# Reshaping a helical minibinder against a DUF1832 protein

The starting design is a 72-residue minibinder that lays two helices against a DUF1832 domain-containing protein from a Gammaproteobacteria bacterium. All structures and binding effects here come from a prediction model, not from experiments.

Target: MIPNRIRVSRHATARLTFLKSQTGLTPNILSRIAFILAIRDMRTVPKLIEDTSGQEFNAPTLFGEHQETYGLLLTKYLHETDDTEDPNTLISNLIENGLHKMGHIRSLEDVVRLNSQPKS

Starting design: DLEEELEKSAKKFKKLLKKLPKAKKEAKDDEDEEELEKIEDEANKALQKVLNLLLELLFETIKSKSGFSPFQ

The binder's first helix follows the target helix running from Glu68 to His79. Its second crosses the target's Ile29, Ile36 and Tyr70 and reaches Val111 and Val112. Each trial makes substitutions in the running best, initially the starting design.

## Trial 1: leucine 54 to phenylalanine, leucine 55 to methionine

Both leucines touch the target's Ile36, and Leu54 also meets His66, Thr69 and Tyr70. Does extra bulk help?

Prediction: The modelled interface deteriorates. Those contacts survive and Phe54 adds the target's Leu73, so contacts alone do not explain the setback.

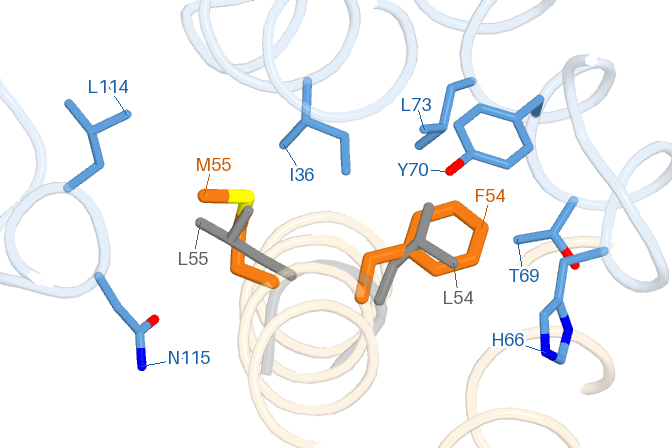
Phe54 and Met55 near Ile36 and Tyr70, with old side chains gray, new ones orange and target residues blue. Each close-up shows one of several predicted models, with close polar atoms joined by dashes; only those that persist from model to model count as bonds in the text.

## Trial 2: leucine 20 to glutamate, proline 21 to valine, leucine 58 to isoleucine, proline 70 to leucine

Leu20 grazes the target's Lys76 and His79, Leu58 rests on its Ile29 and Arg32, and neither proline makes steady contact. What follows from changing all four?

Prediction: The set is predicted to improve binding and becomes the running best. Glu20 forms a salt bridge with the target's Lys76, despite nearby Glu80. Val21 meets His79, Ile58 touches Arg32 and Ile33, and Leu70 stays free. Replacing prolines may also steady the helices, but no substitution is isolated.

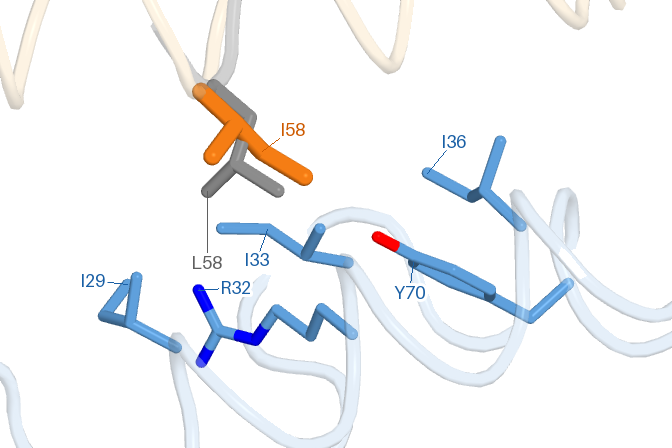
Leucine 58 to isoleucine, beside the target's Ile29, Arg32 and Ile33.

## Trial 3: glutamate 3 to leucine, leucine 51 to glutamine, isoleucine 58 to leucine, lysine 65 to leucine

Glu3 hydrogen-bonds to the target's His66, Leu51 lies against its Arg40 and Leu73, and Ile58 against Arg32 and Ile33. Lys65 is free. Does redistributing polarity matter?

Prediction: The model sees little difference. Gln51 trades Leu73 for a hydrogen bond to Arg40's backbone, Leu58 keeps both partners, and the other new leucines only brush the target.

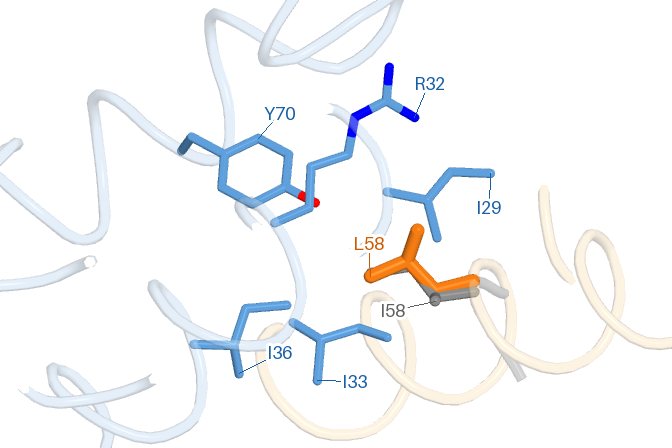
Isoleucine 58 to leucine, near the target's Arg32 and Ile33.

## Trial 4: alanine 10 to glycine, leucine 17 to methionine

Ala10 skims the target's Thr69 and Leu72, while Leu17 contacts its Thr75 and Lys76. How do more flexible residues fare?

Prediction: The predicted effect is neutral. Met17 swaps Thr75 for Leu72, plausibly an even exchange, and the binder's Asn44 loses its hydrogen bond to Lys76.

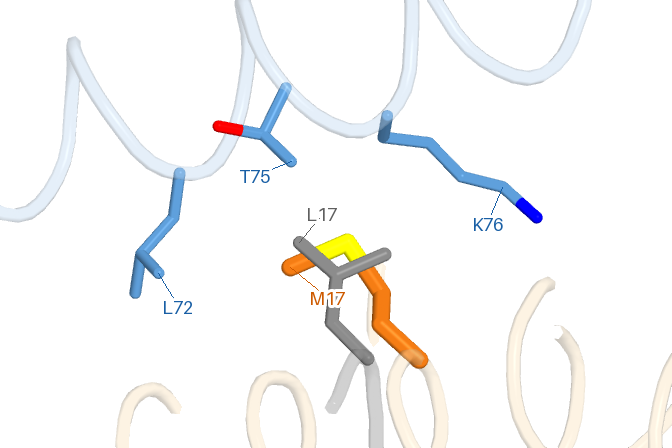
Leucine 17 to methionine, by the target's Leu72, Thr75 and Lys76.

## Trial 5: glutamate 3 to isoleucine, leucine 54 to glutamine

Glu3 bonds to the target's His66 near like-charged Glu65, and Leu54 touches His66, Thr69 and Tyr70. Can polar and nonpolar trade places?

Prediction: The modelled interface holds level. Ile3 gives up both the bond and the repulsion, which may cancel. Gln54 still leans on the target's Ile36 and Tyr70.

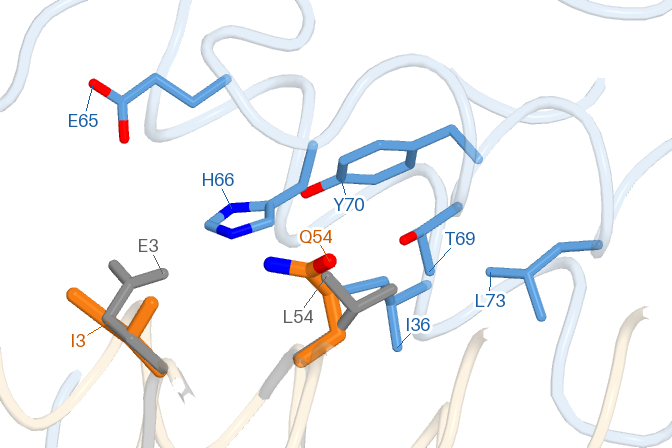
Gln54 and Ile3 with the target's Ile36, His66 and Tyr70.

## Trial 6: lysine 14 to histidine, phenylalanine 59 to glutamine

Lys14 forms a salt bridge with the target's Glu68, and Phe59 covers its Val111 and Asn115. What happens without that charge and ring?

Prediction: Binding is about as likely, by the model. The bridge disappears, but Gln59 hydrogen-bonds to the target's backbone at Val111, Val112 and Leu114, perhaps compensating.

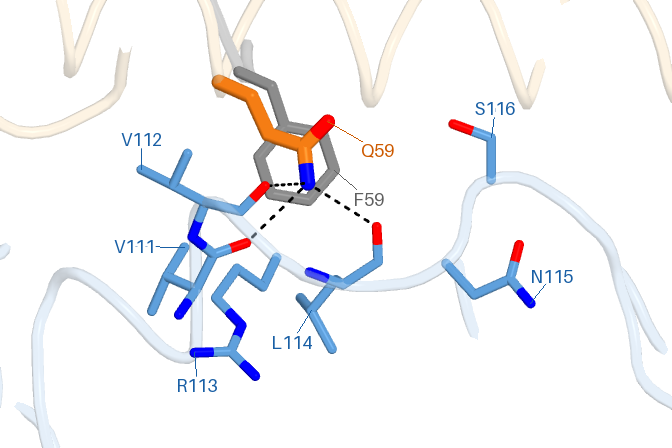
Phenylalanine 59 to glutamine, near the target's Val111, Val112 and Leu114.

## Trial 7: alanine 10 to leucine, isoleucine 62 to alanine

Ala10 hardly reaches the target, whereas Ile62 nestles against its Leu25, Ile29 and Leu108. Can bulk move between helices?

Prediction: The modelled interface deteriorates sharply. Leu10 engages the target's Thr69 and Leu72, but Ala62 only grazes Leu25. Uncovering that hydrophobic patch is a likely cause, though crowding by Leu10 could contribute.

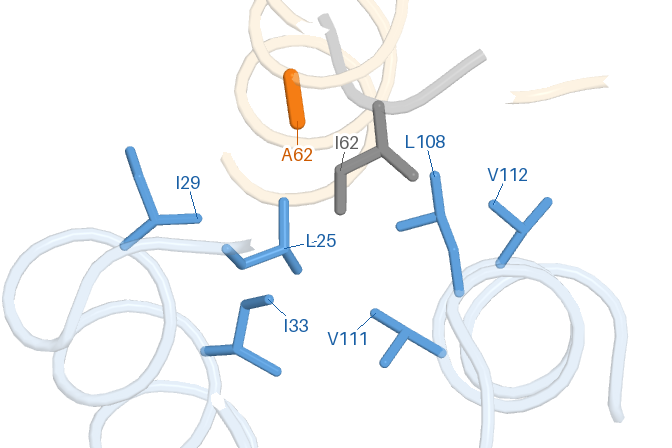
Isoleucine 62 to alanine, facing the target's Leu25, Ile29 and Leu108.

## Trial 8: alanine 43 to tryptophan, leucine 51 to tyrosine, isoleucine 58 to valine, phenylalanine 59 to aspartate

On the target, Ala43 brushes Lys76, Leu51 meets Arg40 and Leu73, Ile58 meets Arg32 and Ile33, and Phe59 meets Val111 and Asn115. What if two grow and two shrink?

Prediction: This variant underperforms badly in silico. Trp43 and Tyr51 add contacts and Val58 keeps its own, but Asp59 loses its partners and Glu20 its salt bridge. Aspartate may suit the valine-lined patch poorly, while Trp43, now against the target's Lys76, may disrupt the bridge.

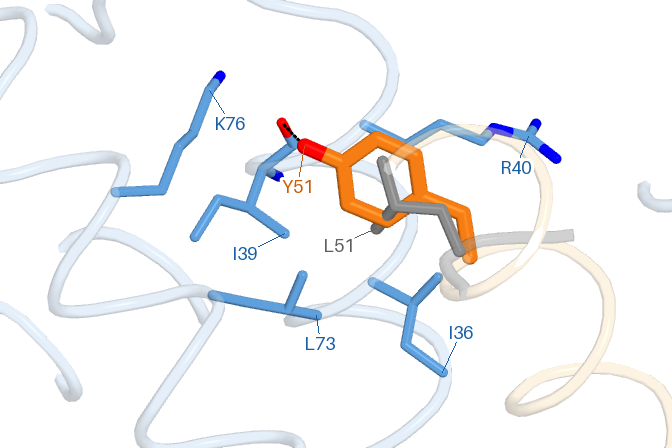
Leucine 51 to tyrosine, among the target's Ile39, Arg40 and Leu73.

## Trial 9: phenylalanine 59 to tryptophan, serine 69 to lysine

Phe59 rests on the target's Val111 and Asn115, and Ser69 has no steady partner. Does a larger ring matter?

Prediction: The predicted effect is negligible. Trp59 covers Val112 and Asn115, apparently an equivalent fit, and Lys69 stays free.

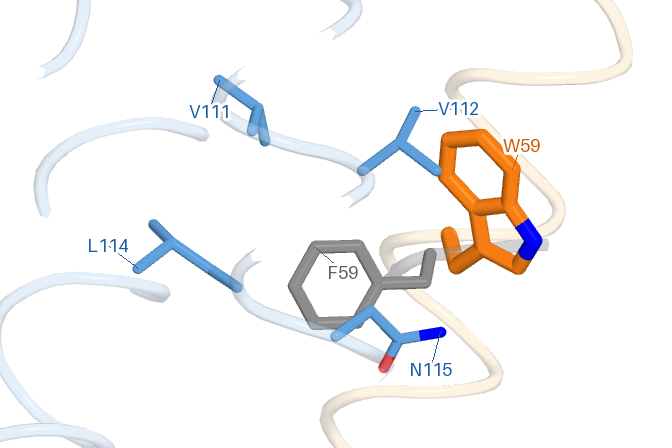
Phenylalanine 59 to tryptophan, by the target's Val112 and Asn115.

## Trial 10: glutamate 37 to alanine, leucine 47 to serine, phenylalanine 59 to methionine, lysine 63 to serine

Leu47 touches the target's Met42 and Lys76, and Phe59 its Val111 and Asn115. Glu37 and Lys63 now lack steady contacts. How do smaller side chains do?

Prediction: They perform comparably in silico. Ser47 loses both partners, suggesting they are dispensable, while Met59 spans the target's Val111, Val112 and Asn115.

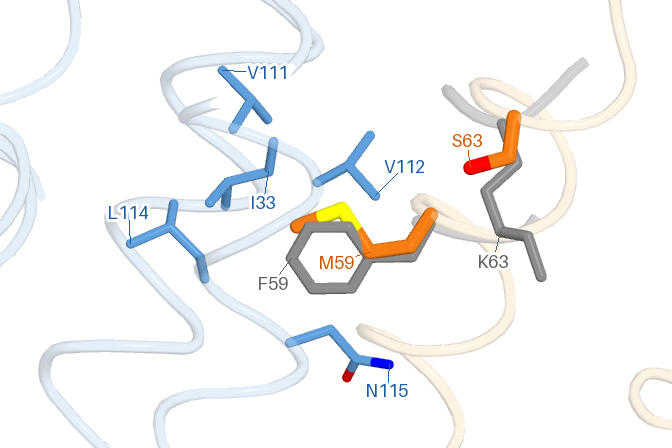
Met59 and Ser63 with the target's Val111, Val112 and Asn115.

## Trial 11: glutamate 3 to aspartate, valine 21 to phenylalanine, leucine 54 to methionine, isoleucine 58 to leucine

On the target, Glu3 bonds to His66, Val21 touches His79, Leu54 meets His66, Thr69 and Tyr70, and Ile58 meets Arg32 and Ile33. Does similar chemistry in new shapes matter?

Prediction: The modelled interface is essentially as good. Phe21 adds the target's Thr75, and Met54 trades His66 for Ile36 and Leu73. Asp3 and Leu58 keep their partners.

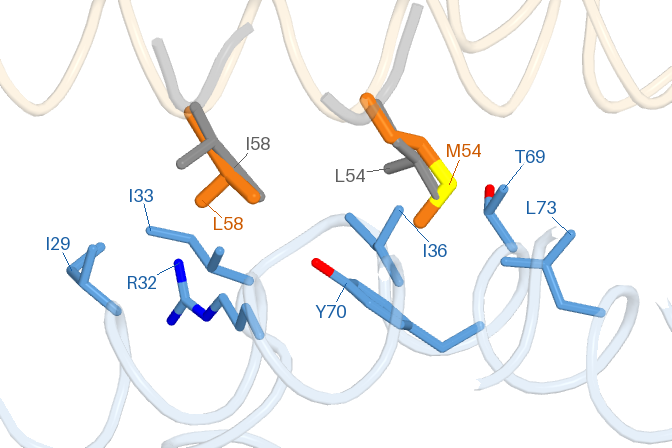
Met54 and Leu58 near the target's Ile33, Ile36 and Tyr70.

## Trial 12: leucine 47 to valine, leucine 55 to phenylalanine

Leu47 contacts the target's Met42 and Lys76, and Leu55 only its Ile36. What comes of trimming one and enlarging the other?

Prediction: The pair outperforms in silico and joins the running best. Val47 keeps only Lys76, while Phe55 reaches the target's Ile33, Ile36, Leu37 and Leu114. The ring probably fills that hydrophobic site better, although it is not tested alone.

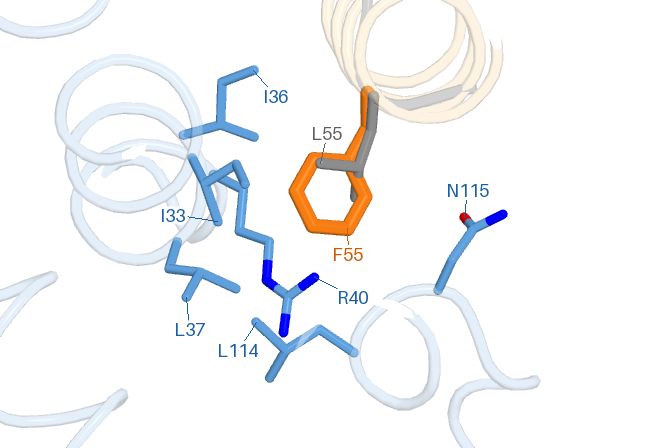
Leucine 55 to phenylalanine, among the target's Ile33, Ile36, Leu37 and Leu114.

## Trial 13: alanine 10 to serine, leucine 54 to glutamate

Ala10 skims the target's Thr69 and Leu72, and Leu54 now touches Ile36, His66 and Tyr70. Do polar groups suit these spots?

Prediction: They neither help nor impair predicted binding. Ser10 hydrogen-bonds to Thr69 and Glu54 to Tyr70, perhaps just repaying the cost of shedding water.

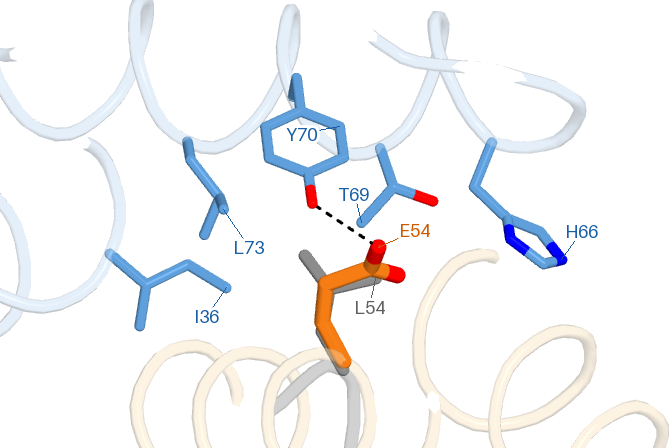
Leucine 54 to glutamate, beside the target's Ile36 and Tyr70.

## Trial 14: glutamate 3 to tyrosine, leucine 6 to arginine, leucine 54 to alanine, leucine 57 to methionine

All four contact the target's His66, and Leu54 also touches Ile36 and Tyr70. How does remodelling this cluster turn out?

Prediction: Binding becomes far less likely, by the model. Tyr3 and Met57 stay on His66, but Arg6 loses contact and Ala54 scarcely reaches Ile36. The lost packing of two leucines may be responsible.

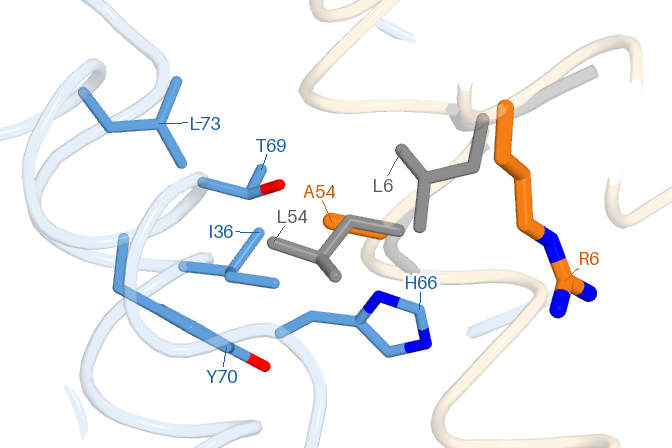
Ala54 and Arg6 with the target's Ile36, His66 and Tyr70.

## Trial 15: leucine 54 to glutamate, phenylalanine 55 to leucine

Leu54 meets the target's Ile36, His66 and Tyr70, and Phe55 its Ile33, Ile36, Leu37 and Leu114. What if one gains charge and the other shrinks?

Prediction: The model registers little change. Glu54 keeps its partners and bonds to Tyr70, while Leu55 retains only Ile36. This tempers the case for crediting Phe55 alone in trial 12.

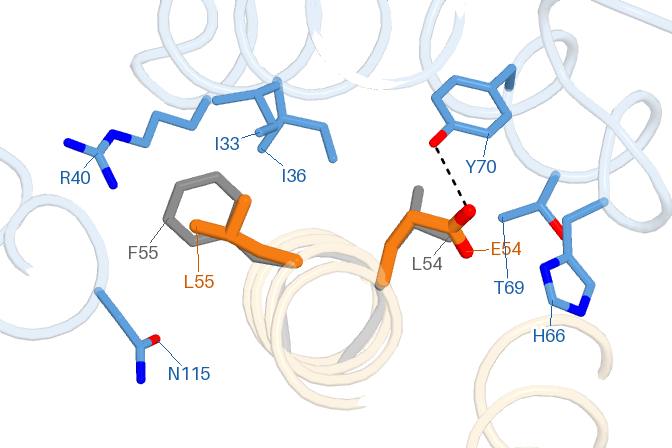
Glu54 and Leu55 near the target's Ile36, His66 and Tyr70.

## Trial 16: phenylalanine 55 to leucine, phenylalanine 59 to alanine

Phe55 sits in the hydrophobic site around the target's Ile36, and Phe59 covers its Val111, Val112 and Asn115. What happens without both rings?

Prediction: The predicted effect is negative. Leu55 shifts to the target's Asn115 and Ala59 makes no steady contact. Since Leu55 is tolerated in trial 15, Ala59 is the likelier cause.

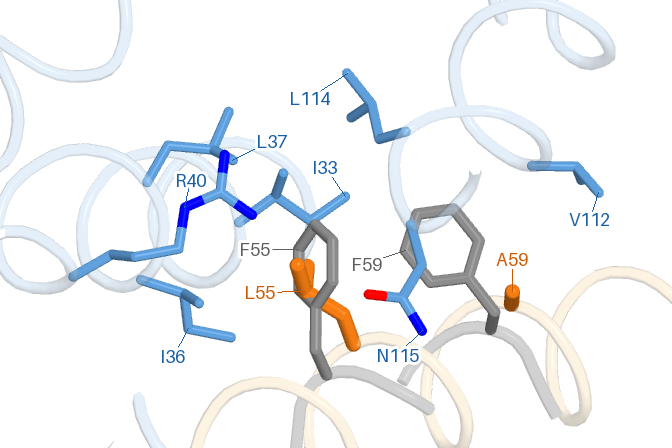
Leu55 and Ala59 with the target's Ile36, Val112 and Asn115.

## The resulting design

The overall best comes from trial 12 and carries Glu20, Val21, Val47, Phe55, Ile58 and Leu70. It outperforms the start in silico, with a confidently predicted interface.

Final design: DLEEELEKSAKKFKKLLKKEVKAKKEAKDDEDEEELEKIEDEANKAVQKVLNLLFELIFETIKSKSGFSLFQ

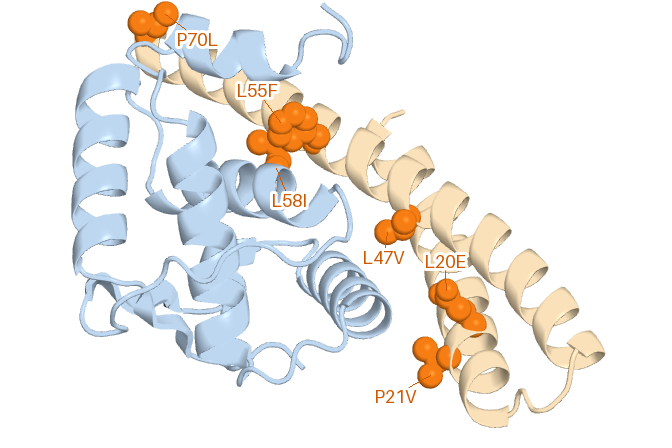
The whole complex, target pale blue and binder pale orange, with substituted side chains as orange spheres.

## What this target wants

The predictions favor a second helix that covers the target's hydrophobic patches: Ile62 against the target's Leu25 and Ile29, isoleucine or leucine at 58 against Ile33, and Phe55, or possibly leucine, against Ile36. Binder position 54 accepts leucine, methionine, glutamine or glutamate beside the target's Tyr70. Position 59 accepts an aromatic ring, methionine or glutamine near the target's Val112.

On the first helix, the favored design keeps Leu6 on the target's His66, Phe13 and Leu17 around its Lys76, Glu20 paired with that lysine, and Val21 on His79.

The predictions discourage alanine at binder positions 54, 59 and 62, aspartate at 59, arginine at 6 and phenylalanine at 54, though each is tested only alongside other substitutions. Added contacts do not reliably bring a predicted gain.